The target was the Phage-Barnase-EndoU-ColicinE5/D-RelE like nuclease 2 domain-containing protein.

Target sequence: MDIVRSKNGVPIRLTEERWIHITEEHPEMAGYYFEVLEVVEGAEAIYEGKTGERIAVRQIEKDKYIVAIYRELSKEDGFVITAFLTRWRKKLERRRKIWQWEK

Starting minibinder: MTAKEQGRLKEAEIFEQVVYEMRRTGKASRGRAKKLYRSVKSLYDMMERIDTPVARDIAARLAIALAQIEEYIKNH

In silico complex, binder last:
Amino acid sequence: MDIVRSKNGVPIRLTEERWIHITEEHPEMAGYYFEVLEVVEGAEAIYEGKTGERIAVRQIEKDKYIVAIYRELSKEDGFVITAFLTRWRKKLERRRKIWQWEK
Amino acid sequence: MTAKEQGRLKEAEIFEQVVYEMRRTGKASRGRAKKLYRSVKSLYDMMERIDTPVARDIAARLAIALAQIEEYIKNH
């Protein structure tokens, strides 16, 4: 199990079992374990999901973005829900932006 | 070793451990085993494209895991 701090300073857990589930649903994520942690810690932008989850995004190549979705349960606990790759960041921009790298 | 290489090694160890448990218990369905195969194959393919000693070592280990999953699928 690995833990990184979100932009709010909340420890966000990524468990081995969660990683297996993520890669079963999104096989393209295999090989991106470290990058998922980096996205949670150092996202370029964070959007709000419909049930309060946080959607962190980081560009890794031209027209390729890594998305990590996580939840803050409390000031002291959170976890990664899922992650995937996408070419189209624009669908995420319809959501409320919580944070932006450039400030 | 770089942080990225450490992360990929961590993933390979996770997959090896899950494959070992699947073979030991025999309880995974064929469908579950096929999903695991796709995940392991995806990491294997990534490592095969990287020309470093660490990536080659990881690829060799994952090739063994892929063969073990294939055998499991044939027998379940």

Every structure and outcome here reflects how a prediction model saw the interface, and none was measured in a laboratory.

The first variant combined p.Lys4Trp and p.Met46Arg. Lys4, on binder helix 1, grazed target Glu35, while Met46, on helix 2, lay against target Ala30, Gly31 and Tyr32. Predicted binding was far weaker than for the starting design. The binder could not be placed reliably, so neither new side chain could be blamed from this result alone.

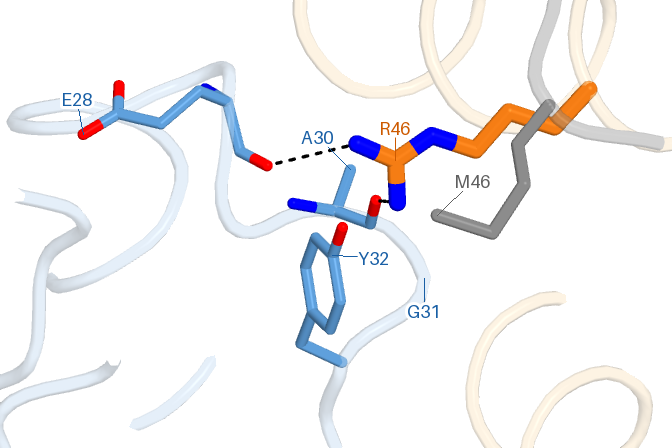
The p.Met46Arg site, with the old side chain in gray, the new one in orange, and target Glu28, Ala30, Gly31 and Tyr32 in blue. Dashes in these pictures mark polar contacts in a single prediction; only those that persist from model to model count as bonds in the text.

Next, p.Lys4Trp was made alone, changing only the lysine beside target Glu35. The calculation strongly disfavored it, again giving no dependable arrangement. Tryptophan was therefore enough to do the damage, although the lysine's faint contact did not explain why.

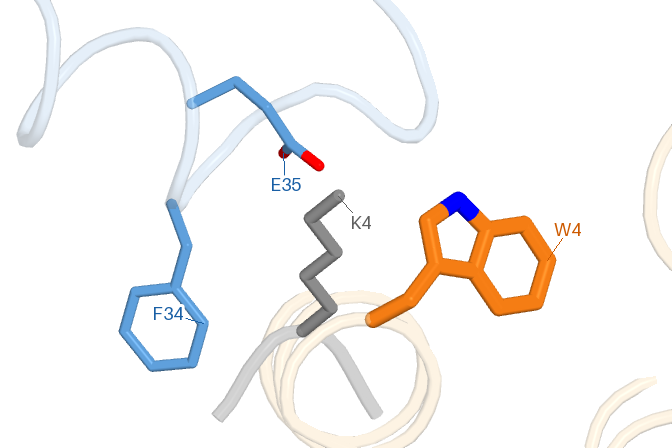
The p.Lys4Trp replacement beside target Phe34 and Glu35.

With p.Glu11Arg, a charge on helix 1 was reversed. Glu11 had hydrogen-bonded to target Trp19 and the backbone of Gly31, Tyr32 and Tyr33, and also touched Ala30. The modelled interaction became much weaker, and no trustworthy complex emerged. A long, positive side chain probably suited this backbone-lined site poorly.

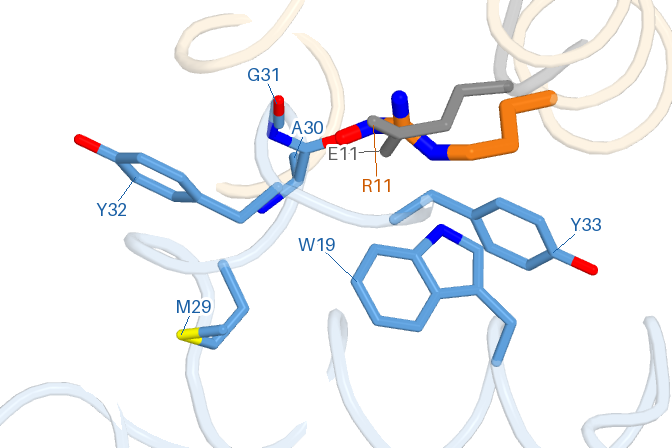
The p.Glu11Arg replacement with target Trp19 and Met29 through Tyr33.

On helix 2, p.Ser42Met replaced a serine that skimmed target Pro27 and Ala30. Predicted affinity hardly moved, and the starting sequence remained the working design. Methionine rested against target Pro27 and Glu28, but binder Leu43 lost its contact with target Ala30, perhaps cancelling any gain.

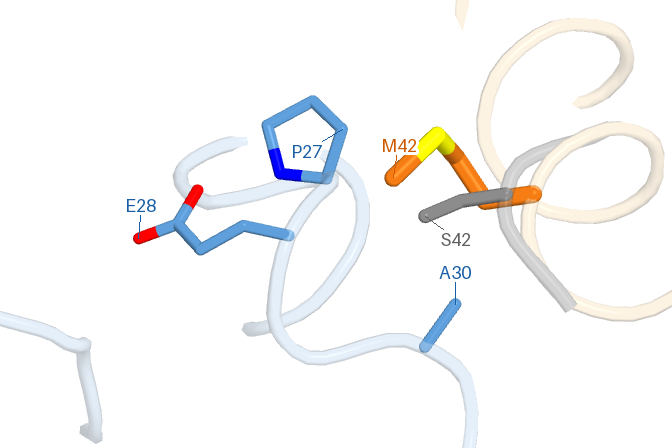
Target Pro27, Glu28 and Ala30 around p.Ser42Met.

The replacement p.Val18Ala trimmed a helix 1 side chain that leaned on target Ile20. Predicted affinity increased sharply, and this became the working design. Alanine still met Ile20, while binder Ser39 gained a hydrogen bond to the target's Glu24 backbone and binder Ala3 eased away from target Phe34. Removing the branched valine may have let the helices settle more comfortably.

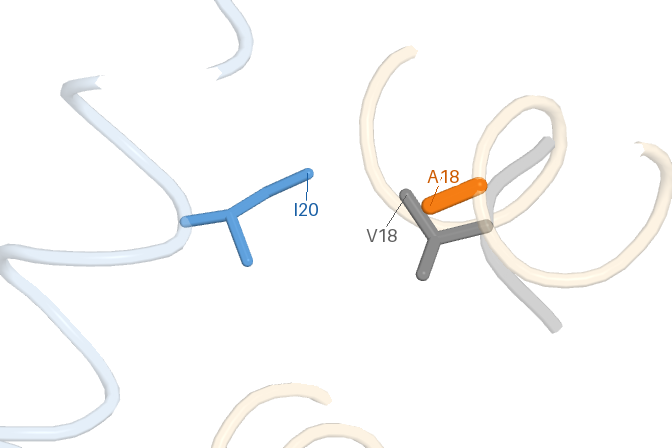
The p.Val18Ala replacement opposite target Ile20.

Binder Ala3, now only brushing target Phe34, was changed by p.Ala3Pro. The calculation was indifferent, so alanine stayed. Proline made fuller contact with the ring and was probably tolerated because a helix's first turn accommodates it easily.

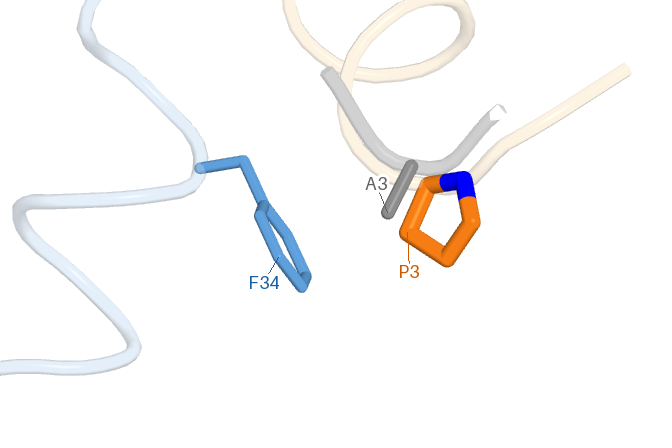
Target Phe34 beside p.Ala3Pro.

The same alanine next to target Phe34 then underwent p.Ala3Thr. Predicted binding was essentially unchanged, and the variant was set aside. Threonine only grazed target Phe34 and Glu38, and a new hydrogen bond from binder Ser39 to the target's Ile20 backbone brought no evident benefit.

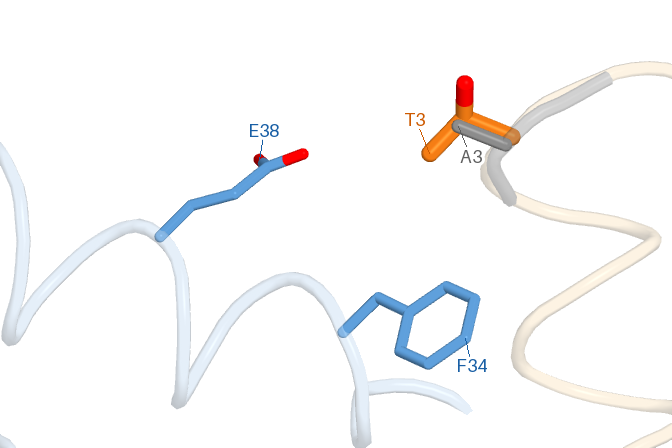
The p.Ala3Thr replacement near target Phe34 and Glu38.

In p.Ser39Lys, lysine replaced the helix 2 serine that sat against target Thr23 and hydrogen-bonded to it and to the Glu24 backbone. This was predicted to destabilize the complex greatly. Lysine kept the Thr23 contacts and bonded to the target's Ile20 backbone. Binder Ile14 lost target Tyr33, while gains elsewhere included a salt bridge from binder Arg8 to target Glu35. Fitting lysine into this arrangement may have strained it, but the contacts gave no clear explanation.

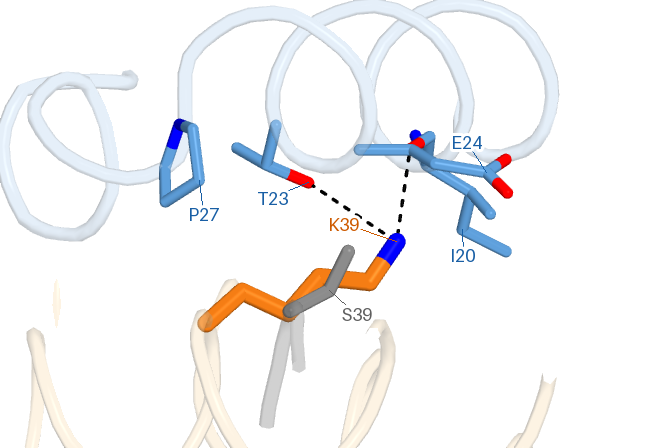
The p.Ser39Lys replacement among target Ile20, Thr23, Glu24 and Pro27.

Two helix 1 replacements, p.Arg8Pro and p.Glu11Asp, came together. Arg8 had lain against target Gly31 and bonded to its backbone, and Glu11 had engaged target Trp19 and Gly31 through Tyr33. Predicted affinity decreased steeply. Proline scarcely reached Gly31 and aspartate lost the Tyr32 backbone bond, although binder Phe15 and Ser42 gained contacts. Proline might have disturbed the helix, but its effect could not be separated from that of the shorter acid.

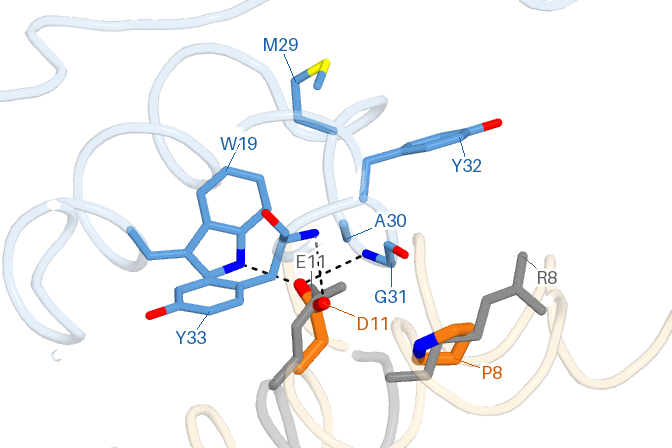
The p.Arg8Pro and p.Glu11Asp replacements with target Trp19 and Met29 through Tyr33.

Another variant paired p.Glu11Trp with p.Ser39Lys, altering the residues that hydrogen-bonded around target Trp19 and Thr23, respectively. The modelled interaction was about as strong as that of the working design, which was retained. The binder shifted, with tryptophan against target Glu16, Trp19 and Tyr33, and lysine forming a salt bridge to target Glu24. Binder Lys4 gained a salt bridge to target Glu38, while binder Lys10 lost one to target Asp2. Since p.Ser39Lys alone had fared badly, tryptophan apparently compensated, possibly through a position that gave lysine room.

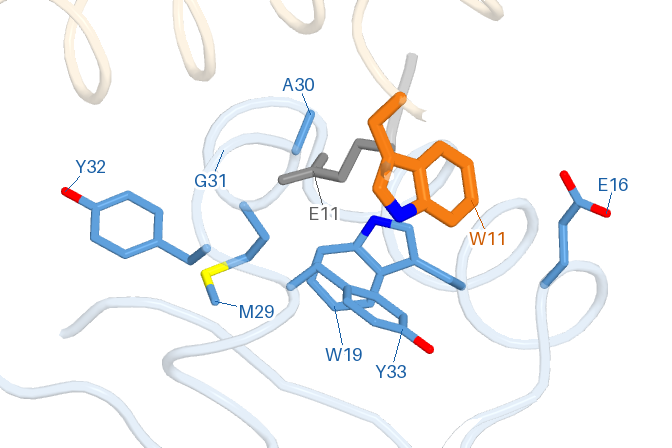
The p.Glu11Trp replacement with target Glu16, Trp19 and Met29 through Tyr33.

The pair p.Ala3Ile and p.Ser39Ala changed the alanine bordering target Phe34 and the serine bonded to target Thr23 and Glu24. The calculation favored this variant, and both replacements entered the working design. Isoleucine only brushed Phe34, and alanine rested on Thr23 without the serine's hydrogen bonds. Binder Ser42 gained a bond to the target's Pro27 backbone, and binder Arg32 and Met46 settled against target Glu24 and Tyr32, respectively. Small, helix-friendly alanine may have seated helix 2 better, though neither replacement was tested alone.

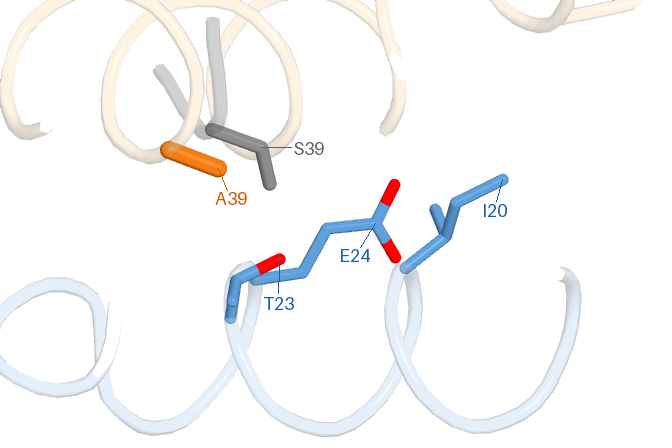
Target Ile20, Thr23 and Glu24 around p.Ser39Ala.

On this background, p.Glu11Arg was combined with p.Ala39Val. Glu11 had still held target Trp19 and the nearby backbone, and Ala39 had touched target Thr23. Predicted binding was much weaker, and the binder's placement became uncertain. Arginine had done the same alone and was the likelier cause, leaving valine's effect unknown.

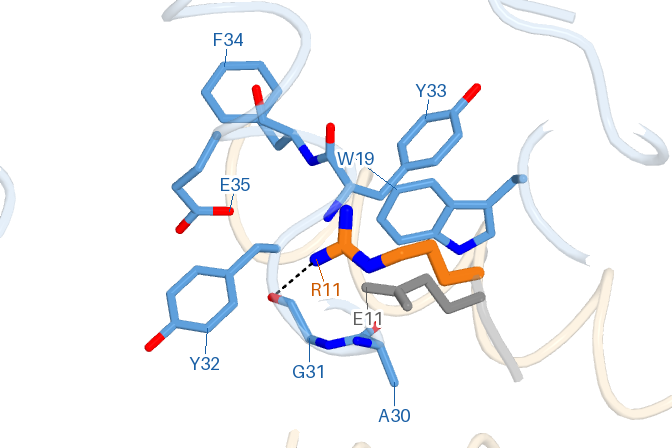
The p.Glu11Arg replacement with target Trp19 and Ala30 through Glu35.

With p.Glu11Ser, a short, neutral residue replaced the glutamate bonded to target Trp19 and the Gly31 to Tyr33 backbone. It was predicted to stabilize the complex and was carried forward. Serine kept the Trp19 bond and found the target's Ala30 backbone. Binder Gln6 and Ile14 gained contacts with target Phe34 and Trp19, respectively, while binder Arg38 loosened from target Pro27. A hydroxyl probably satisfied this site without the cost of burying a charge.

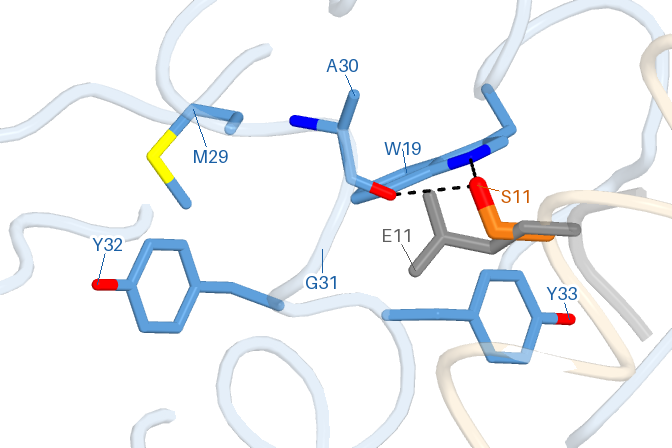
Target Trp19 and Met29 through Tyr33 around p.Glu11Ser.

On helix 2, p.Leu43Trp enlarged a residue resting on target Ala30. The modelled interaction weakened greatly. Tryptophan still met Ala30, but binder Phe15 lost it, binder Arg8 left target Gly31, and binder Lys10 lost a salt bridge to target Glu16. New contacts formed elsewhere, suggesting that the bulky ring had pushed the binder into a poorer fit.

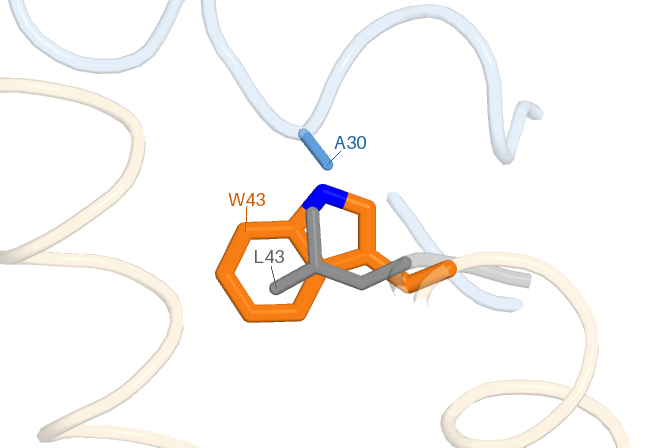
The p.Leu43Trp replacement at target Ala30, with the old binder superimposed on the new pose.

The replacements p.Arg32Pro and p.Leu36Ile changed an arginine salt-bridged to target Glu24 and a leucine on the fringe of target Ile20 and Glu24. Predicted affinity stayed level, and neither was kept. Proline only skimmed Glu24, and isoleucine retained the leucine's light contacts, so the salt bridge seemed dispensable in this pairing.

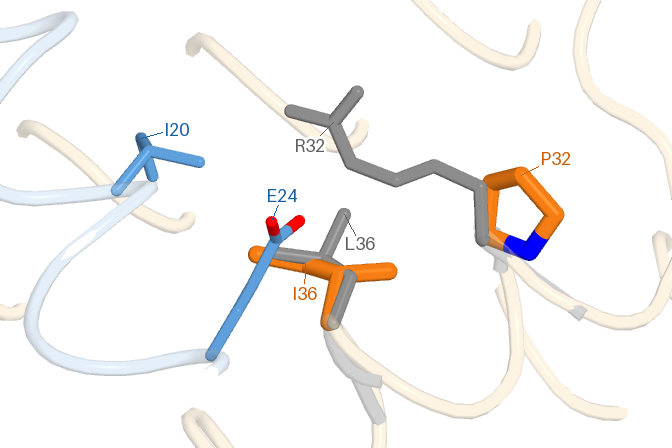
The p.Arg32Pro and p.Leu36Ile replacements near target Ile20 and Glu24.

In p.Arg38Pro, proline replaced a helix 2 arginine that just reached target Pro27. The calculation showed no real preference, and the working design stood. Proline stayed marginal to Pro27, while binder Leu36 closed on target Ile20 and binder Arg32 lay less snugly against target Glu24. Proline usually strains a helix, and the contacts did not explain its tolerance here.

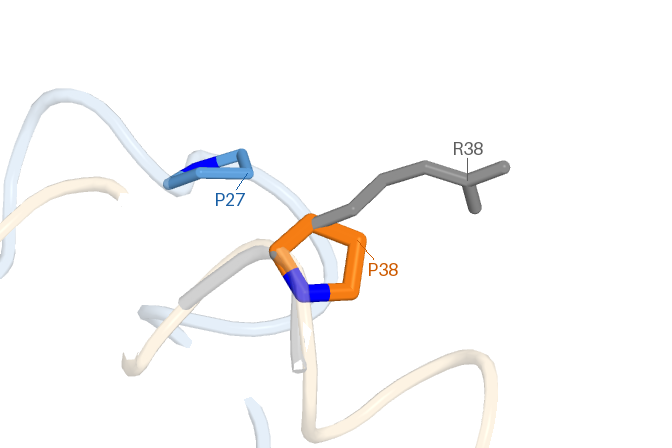
Target Pro27 beside p.Arg38Pro.

The best design overall carried p.Ala3Ile, p.Glu11Ser, p.Val18Ala and p.Ser39Ala. Its interface was confidently modelled, and its predicted binding was far stronger than that of the starting design.

Final sequence: MTIKEQGRLKSAEIFEQAVYEMRRTGKASRGRAKKLYRAVKSLYDMMERIDTPVARDIAARLAIALAQIEEYIKNH

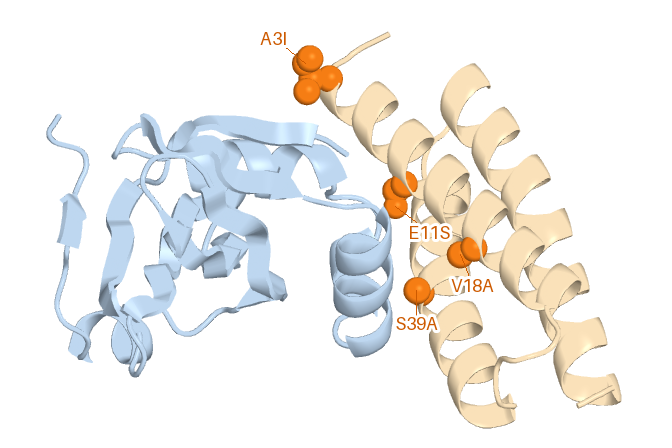
The whole final complex, with the target in pale blue, the binder in pale orange, and side chains that differ from the start as orange spheres.

The predictions favored a binder that laid two helices closely over the target. Hydrophobic binder Ile14 and Phe15 covered the patch around target Trp19, Ile20 and Tyr33, and binder Leu43 and Met46 covered target Ala30 through Tyr32. Binder Lys10 supplied a positive charge for target Asp2 and Glu16, although positions 10, 14 and 15 were never varied.

Among these larger residues, the calculation preferred small ones: most clearly alanine at binder position 18, then a neutral, hydrogen-bonding serine at 11, and probably alanine at 39. Binder positions 3, 32, 36, 38 and 42 tolerated the replacements tried. The predictions argued against tryptophan at 4 or 43, arginine at 11, proline at 8 together with aspartate at 11, and lysine at 39 unless tryptophan at 11 accompanied it.